The target is subtilisin inhibitor 1 from the grass family (Poaceae), or a domain of it: MEGSLMREKAGPPAPHHQNQKTSWPEVVGMPATPAVAKIMGDRPDVAVEVLPPGTHLLPGANPLRVRVFINGLGTVAKVPHVG

The starting binder is a nanobody (VHH): EVQVVESGGGLVQPGGSLRLSCAASGFTFSSSFSAIGWYRQAPGNQHERVAIIIRDGSTAYPDSVKGRFTISRDNAKNTGYLQMNSLKSEDTAVYYCATMVLASGGIYKTYWGQGTQVTVSS

Folding the sequences together gives this model.
Amino acid sequence: MEGSLMREKAGPPAPHHQNQKTSWPEVVGMPATPAVAKIMGDRPDVAVEVLPPGTHLLPGANPLRVRVFINGLGTVAKVPHVG
Amino acid sequence: EVQVVESGGGLVQPGGSLRLSCAASGFTFSSSFSAIGWYRQAPGNQHERVAIIIRDGSTAYPDSVKGRFTISRDNAKNTGYLQMNSLKSEDTAVYYCATMVLASGGIYKTYWGQGTQVTVSS
Repeated sequence: MEGSLMREKAGPPAPHHQNQKTSWPEVVGMPATPAVAKIMGDRPDVAVEVLPPGTHLLPGANPLRVRVFINGLGTVAKVPHVG
Repeated sequence: EVQVVESGGGLVQPGGSLRLSCAASGFTFSSSFSAIGWYRQAPGNQHERVAIIIRDGSTAYPDSVKGRFTISRDNAKNTGYLQMNSLKSEDTAVYYCATMVLASGGIYKTYWGQGTQVTVSS
């Protein structure tokens, strides 16, 4: 039986009237760890997936996800964005 | 189960100090990617990040608190701290700790506490 590992508590309310950041061009070329920290610090409501080169993606958008593509050197290869 | 518990909030006079604690359990700071962030929200305002510290000790603060707030972490105790000095009435808010960890499958997730009230009033 697959069950939830935990119940996450509600975080602070999302901004009601503010454009939330959806793109992180400034992290391209950074190592993955500081890039993830920047993204999650700016948007703690998203889950971040770190993906190796050549990862095949199925279509679909997720407003609470940011994918970070790394290259063979472990640095961010593409602009991460919500979706 | 991962749990995050804030403590240390309360009522203080302007110019006073408080130290918030963020105790985490159900994972180990030193065995996973981790960042600890403090966020606040006052009634009628948008939420604001007030501090973040990552595993290597690097920190960041917005200008509104820089020089007054200091974030730190004790990995052996799985606890983060926010030292708040020179408090002003505009610092009145509910303060939330966010603990950001690597879950399985290469997915990073945030675990939140329930918040602790800080009130700065004469």

The site centres on a target helix bearing T33, V36, A37, M40, G41 and D42, the loop residue P44 that follows it, and a strand running from A47 to V50. A proline-rich loop around target P12 lies to one side. The nanobody's CDR1 and CDR2 face the helix, CDR3 reaches both helix and strand, and framework residues meet the end of the helix and the loops. Numbering is sequential along each chain and follows no antibody scheme. Every structure and binding outcome here is computed rather than measured. Each mutant is built from, and compared with, the best design so far, called the template. All mutations are in the binder.

The first mutant carries I107->L in CDR3, where the isoleucine only grazes target A47, V48 and E49. Predicted affinity is essentially unchanged, and the template is kept. Leucine lies just as lightly against the strand, although binder Y108 loses its packing against target V48. So peripheral a position probably does not distinguish between the two isomers.

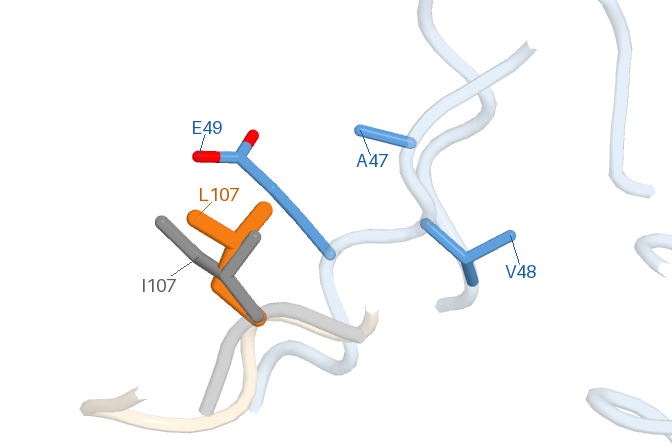
Binder I107->L beside target A47, V48 and E49, with the old side chain in gray, the new one in orange and target residues in blue. Throughout, dashed lines are the polar contacts of just the one model drawn; some don't hold up in repeat predictions, and the text doesn't count them.

M100->K and G106->L are combined in CDR3. The methionine rests against target M40, and the glycine skims target V48, E49 and V50. This mutant is expected to be a much weaker binder, and no reliable complex is obtained. Placing a charge against a nonpolar methionine is a plausible cause, but the effect of the leucine cannot be separated from it.

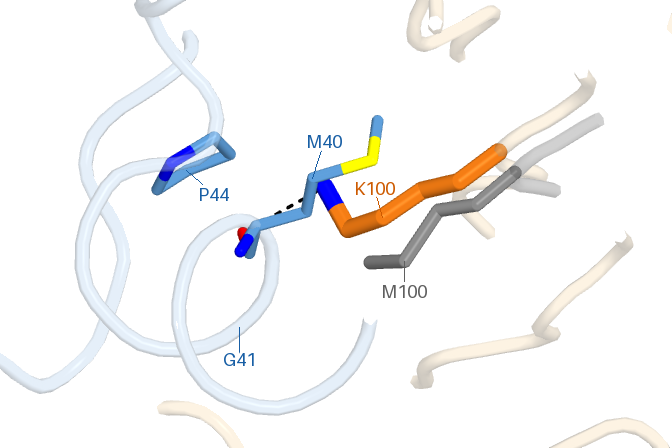
Binder M100->K with target M40, G41 and P44.

G106->L next appears with Y108->R and Y111->N, all in CDR3. Binder G106 lies lightly along the strand, and Y111 touches target E8. Binder Y108 contacts target V36, M40, V48 and V50, and shares a backbone hydrogen bond with V48. By the model, the mutant is far less likely to bind, and its position on the target is uncertain. Arginine probably suits the hydrophobic patch between helix and strand poorly, though the other mutations may contribute.

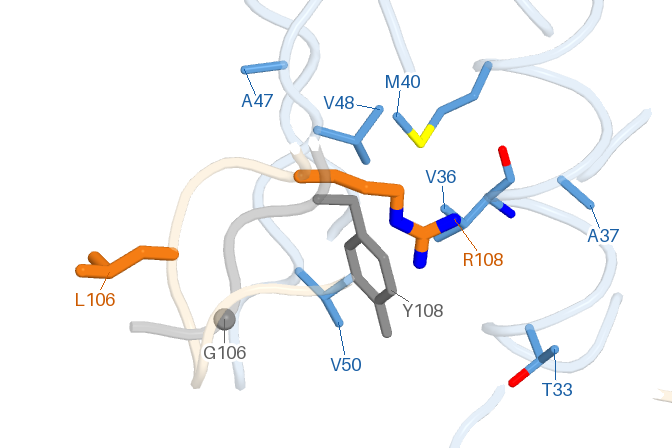
Binder Y108->R and G106->L laid onto the template's pose, near target V36, M40, V48 and V50.

Y108->M alone replaces the ring that lies on target V36, M40, V48 and V50 with a flexible, nonpolar chain. It is predicted to impair binding severely. The nanobody no longer adopts a dependable pose, which suggests that hydrophobicity is not sufficient here and that the breadth and rigidity of the ring matter.

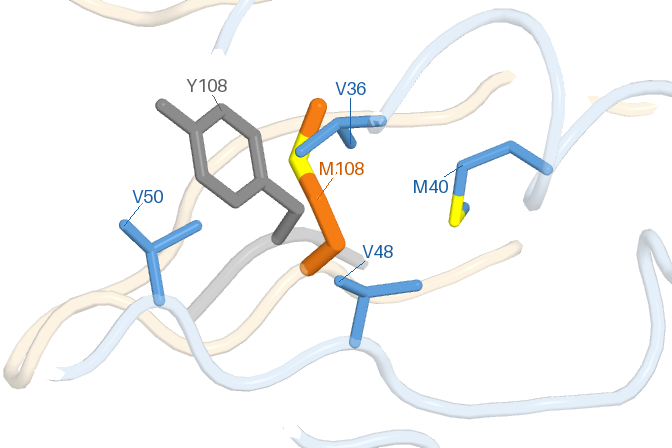
Binder Y108->M among target V36, M40, V48 and V50.

S34->I changes a CDR1 serine that has no consistent contact with the target. Predicted affinity increases greatly, and this mutant becomes the template. The isoleucine packs against target A37, and binder M100 now reaches target G41, while binder F33 gives up its contacts with target T33 and V36. The small side chain of A37 presumably leaves room on the helix that a branched hydrocarbon fills better than a short, polar serine.

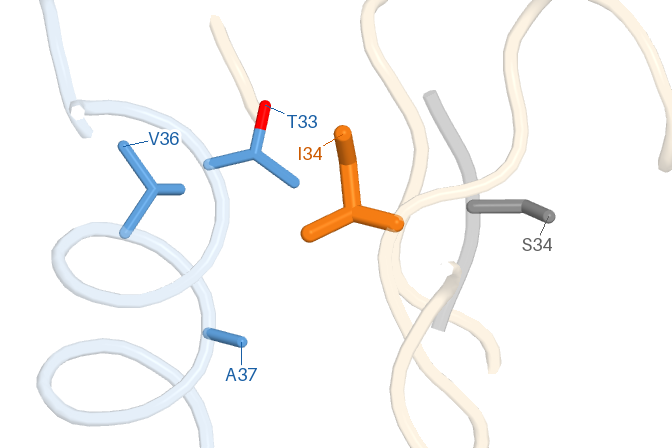
Binder S34->I facing target T33, V36 and A37.

I34->V, I54->T and T110->D alter one residue in each CDR. Binder I34 touches target A37, I54 touches target P34 and A37, and T110 rests on target P44 and hydrogen-bonds to its backbone. The combination is predicted to weaken binding sharply, leaving no trustworthy pose. Less nonpolar cover on the helix could be responsible, as could an aspartate that cannot donate a side-chain hydrogen bond to the proline's carbonyl.

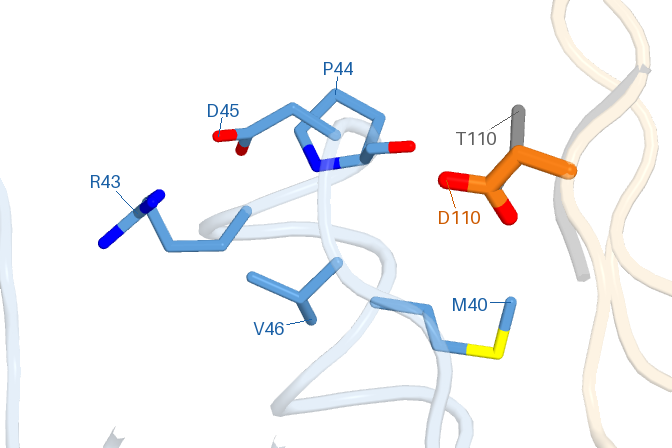
Binder T110->D laid onto the template's pose, near target M40, R43, P44, D45 and V46.

M100->W puts a bulky indole where the methionine contacts target M40 and G41. The mutant is expected to be a far weaker binder and cannot be placed with confidence. The space against the end of the helix is probably too tight for a large, rigid side chain.

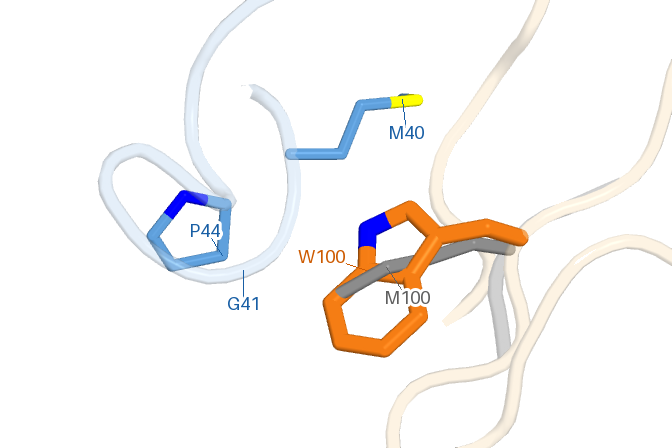
Binder M100->W with target M40, G41 and P44.

I107->F and Y108->R change adjacent CDR3 residues. In this template the isoleucine leans on target E49, and the tyrosine still covers target V36, M40, V48 and V50. Predicted affinity decreases steeply, and no well-defined complex forms. Loss of the tyrosine ring is the likelier cause, given the result for Y108->M, but the phenylalanine is not tested alone.

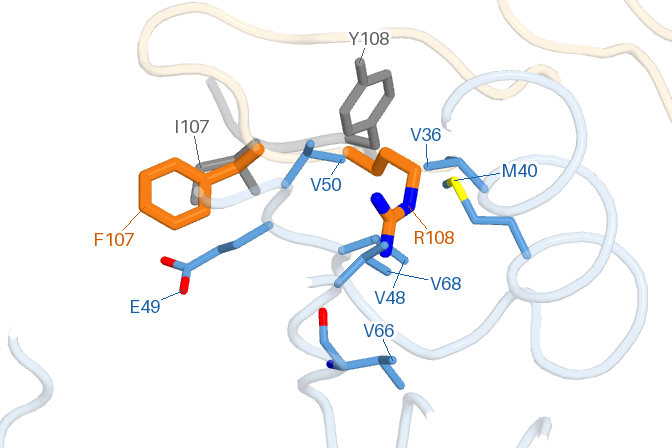
Binder Y108->R and I107->F laid onto the template's pose, near target V36, M40, V48, E49 and V50.

I34->S restores the starting serine, together with I54->F and G106->S. Both isoleucines contact target A37, I54 also meets target P34, and the glycine brushes the target strand. The mutant is much less likely to bind, by the model, and its contacts cannot be assigned. Undoing the favorable mutation at position 34 probably accounts for part of the loss, and phenylalanine may also crowd the helix.

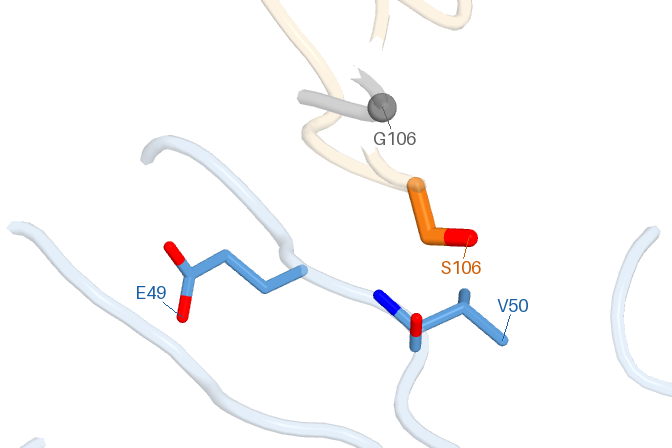
Binder G106->S laid onto the template's pose, beside target E49 and V50.

Y108->I offers a branched aliphatic side chain to the patch that tyrosine covers, target V36, M40, V48 and V50. It is predicted to weaken binding greatly, again without a reliable pose. Like methionine, isoleucine appears unable to replace a flat ring spanning helix and strand.

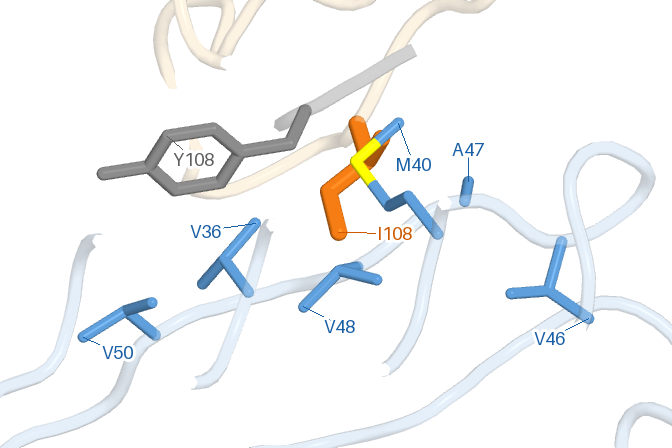
Binder Y108->I laid onto the template's pose, among target V36, M40, V48 and V50.

R55->L in CDR2 is paired with G106->Y in CDR3. The arginine lies against target T33, and the glycine makes only glancing contact with target V48, E49 and V50. The pair is predicted to improve binding and is carried forward in the template. Leucine keeps the T33 contact. Tyrosine packs against target E49 and L51 and forms a backbone hydrogen bond with target V50, while binder Y108 loses its packing against target V48. Longer backbone pairing with the strand is the likely benefit, although neither mutation is isolated.

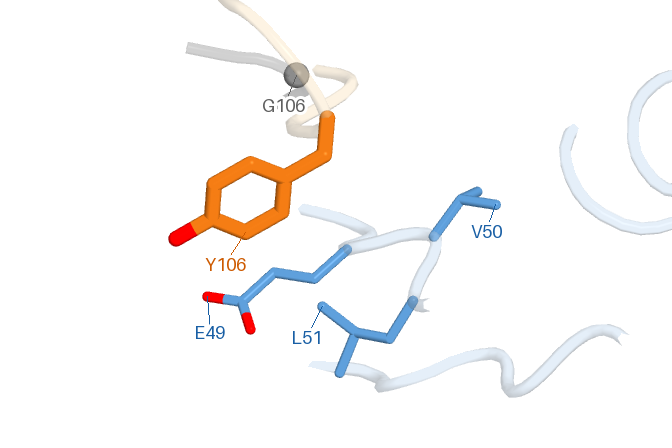
Binder G106->Y alongside target E49, V50 and L51.

I54->P, L55->R and V101->T are made together. In CDR2, I54 touches target A37 and L55 touches target T33, whereas V101 in CDR3 has no stable contact. The mutant is expected to be a stronger binder and becomes the template. Proline retains the A37 contact, and the restored arginine both packs against T33 and hydrogen-bonds to it. Binder K109 gains a contact with target A47, while Y106 loses its packing against target E49 and L51. The hydrogen bond or a stiffer CDR2 may help, but the gain cannot be assigned to one mutation.

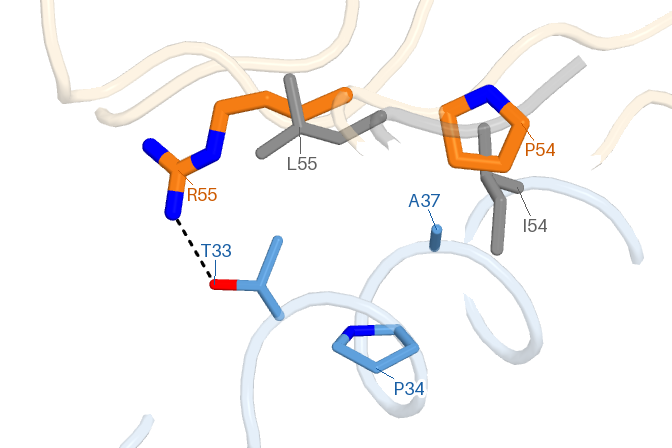
Binder I54->P and L55->R facing target T33, P34 and A37.

I107->M, Y108->F and Y111->F are all in CDR3. Here I107 grazes the target strand, Y108 covers target V36, M40 and V50, and Y111 has no persistent contact. Predicted affinity stays about the same, and the template is retained. Methionine packs against target A47 and E49, F111 remains without a steady partner, and binder Q46 loses its packing against target H16. F108 preserves the tyrosine's contacts, including the backbone hydrogen bond with target V48, which suggests that the ring matters more than its hydroxyl.

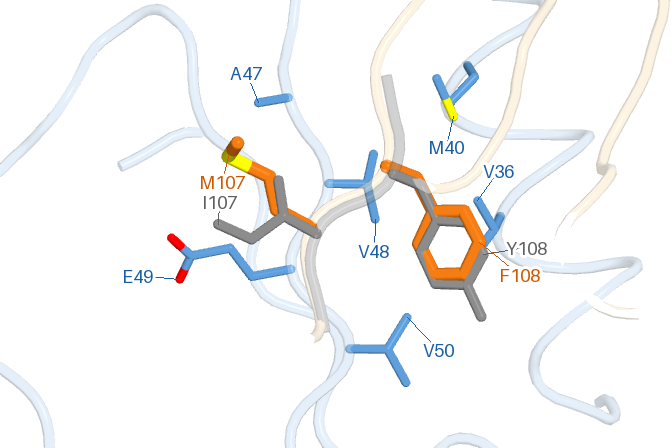
Binder Y108->F and I107->M with target V36, M40 and A47 through V50.

Y106->H and Y108->V replace the tyrosines whose backbones pair with target V50 and V48, respectively. The ring of Y108 also lies on target V36, M40 and V50. The mutations are predicted to impair binding substantially. Both backbone hydrogen bonds survive, and histidine contacts target E49, V50 and L51, but valine reaches only target V36 and M40. Incomplete cover of the hydrophobic patch would fit the other results at position 108, though a cost from the histidine is not excluded.

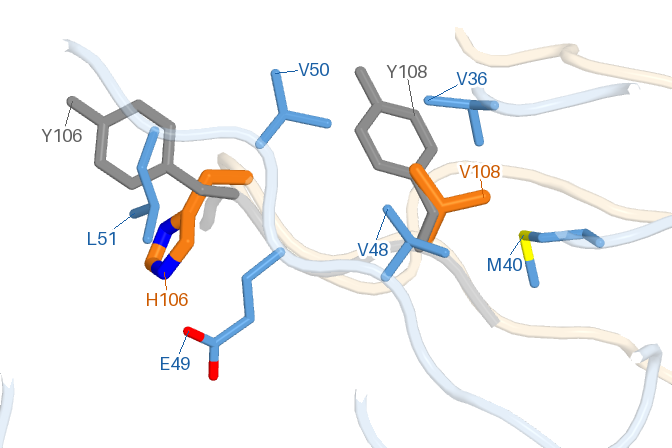
Binder Y108->V and Y106->H with target V36, M40 and V48 through L51.

K109->Y changes the CDR3 lysine that rests on target A47. Predicted affinity decreases. Tyrosine touches the same alanine, so the contacts do not explain the loss.

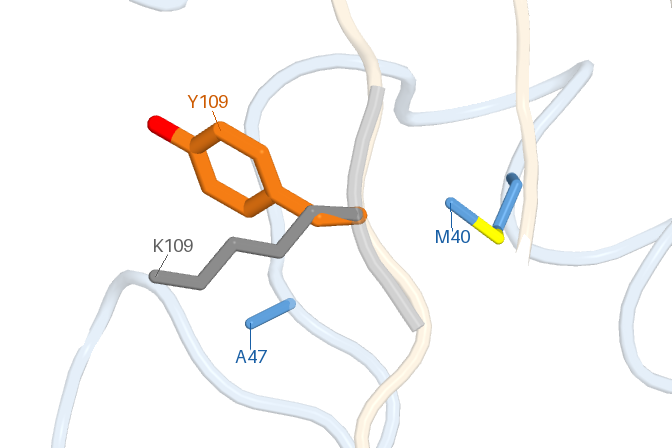
Binder K109->Y near target M40 and A47.

R55->T shortens the CDR2 side chain that packs against target T33 and hydrogen-bonds to it. By the model, the mutant is about as likely to bind as the template, which is kept. Threonine loses the hydrogen bond and scarcely reaches T33, while binder Y106 regains its packing against target E49 and L51. Either that bond contributes little or the recovered packing offsets its loss.

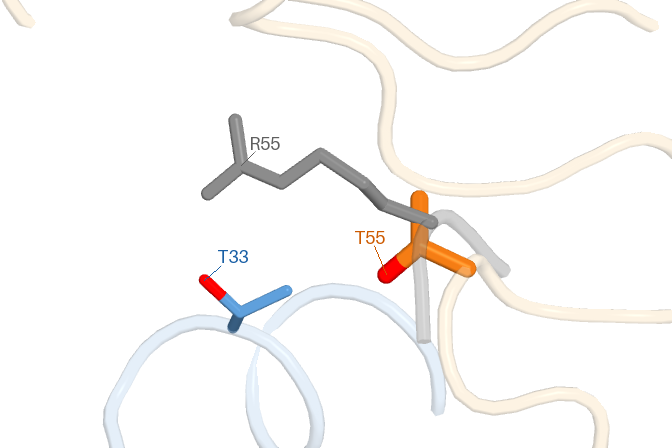
Binder R55->T beside target T33.

K109->L substitutes an aliphatic residue for the lysine on target A47. It is predicted to leave binding about the same and is not adopted. Leucine maintains the contact, and binder Y106 again packs against target E49 and L51. The positive charge seems dispensable, and an aliphatic chain may fit this position better than the tyrosine ring does.

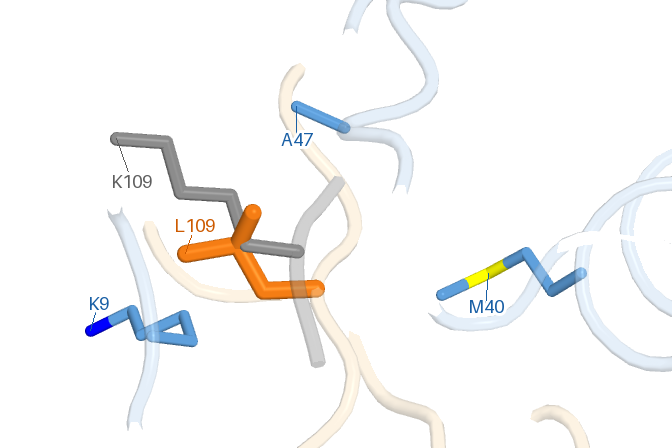
Binder K109->L near target K9, M40 and A47.

M100->H introduces a polar ring where the methionine lies against target M40 and G41. The mutant is expected to be a weaker binder. Histidine keeps the M40 contact but exchanges G41 for target P44. Together with the tryptophan result, this suggests that a flexible, nonpolar chain follows the end of the helix better than a ring can.

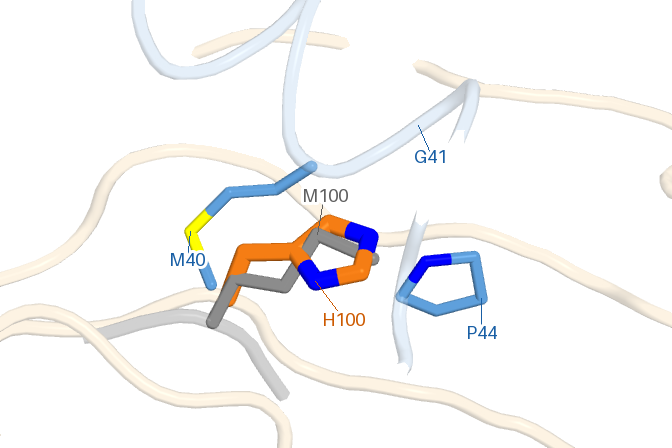
Binder M100->H with target M40, G41 and P44.

R55->K and Y108->R alter the arginine that hydrogen-bonds to target T33 and the tyrosine that covers target V36, M40 and V50. The pair is predicted to weaken binding drastically, and no credible pose emerges. Because position 55 tolerates threonine, the more probable cause is the charged arginine replacing a ring on the hydrophobic patch.

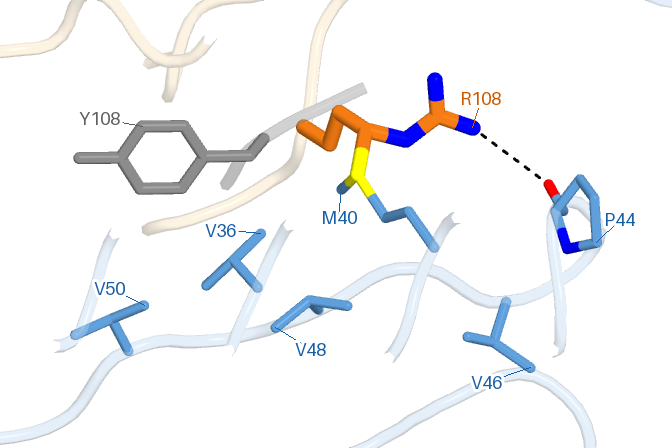
Binder Y108->R among target V36, M40, P44, V46, V48 and V50.

The best design overall differs from the start by S34->I, I54->P, V101->T and G106->Y, with position 55 returned to arginine. It is expected to be a much stronger binder than the starting nanobody, and its interface is modelled with confidence. Its sequence is: EVQVVESGGGLVQPGGSLRLSCAASGFTFSSSFIAIGWYRQAPGNQHERVAIIPRDGSTAYPDSVKGRFTISRDNAKNTGYLQMNSLKSEDTAVYYCATMTLASGYIYKTYWGQGTQVTVSS

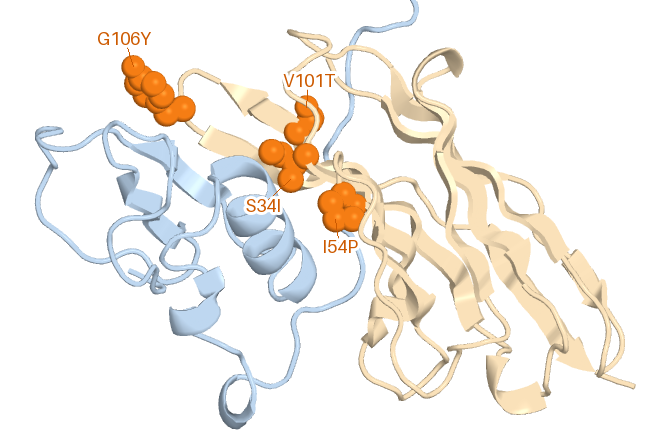
The whole final complex, with the target in pale blue, the binder in pale orange and the side chains that differ from the start as orange spheres.

Against this target, the predictions favor nonpolar cover of the helix combined with backbone pairing along the strand. The clearest preference is for an aromatic ring at binder position 108, over target V36, M40 and V50. Tyrosine serves, and phenylalanine appears to as well. The predictions also favor isoleucine over serine at position 34, against target A37, and a flexible methionine at position 100, against target M40 and G41. Binder Y106 and Y108 supply the backbone hydrogen bonds to target V50 and V48, although Y106, like P54 and T101, is supported only in combination with other mutations. Binder T110 engages target P44, and framework residues including Y39, H47, R49 and W112 meet the end of the helix and the loops, where R49 forms a salt bridge with target D42. These framework positions are not varied, so their contribution is untested.

Binder positions 55, 107 and 109 allow more latitude, apart from tyrosine at 109. The predictions argue against aliphatic residues or arginine at 108 and against tryptophan or histidine at 100. Less certainly, because they appear only alongside other mutations, lysine at 100 and aspartate at 110 are also best avoided.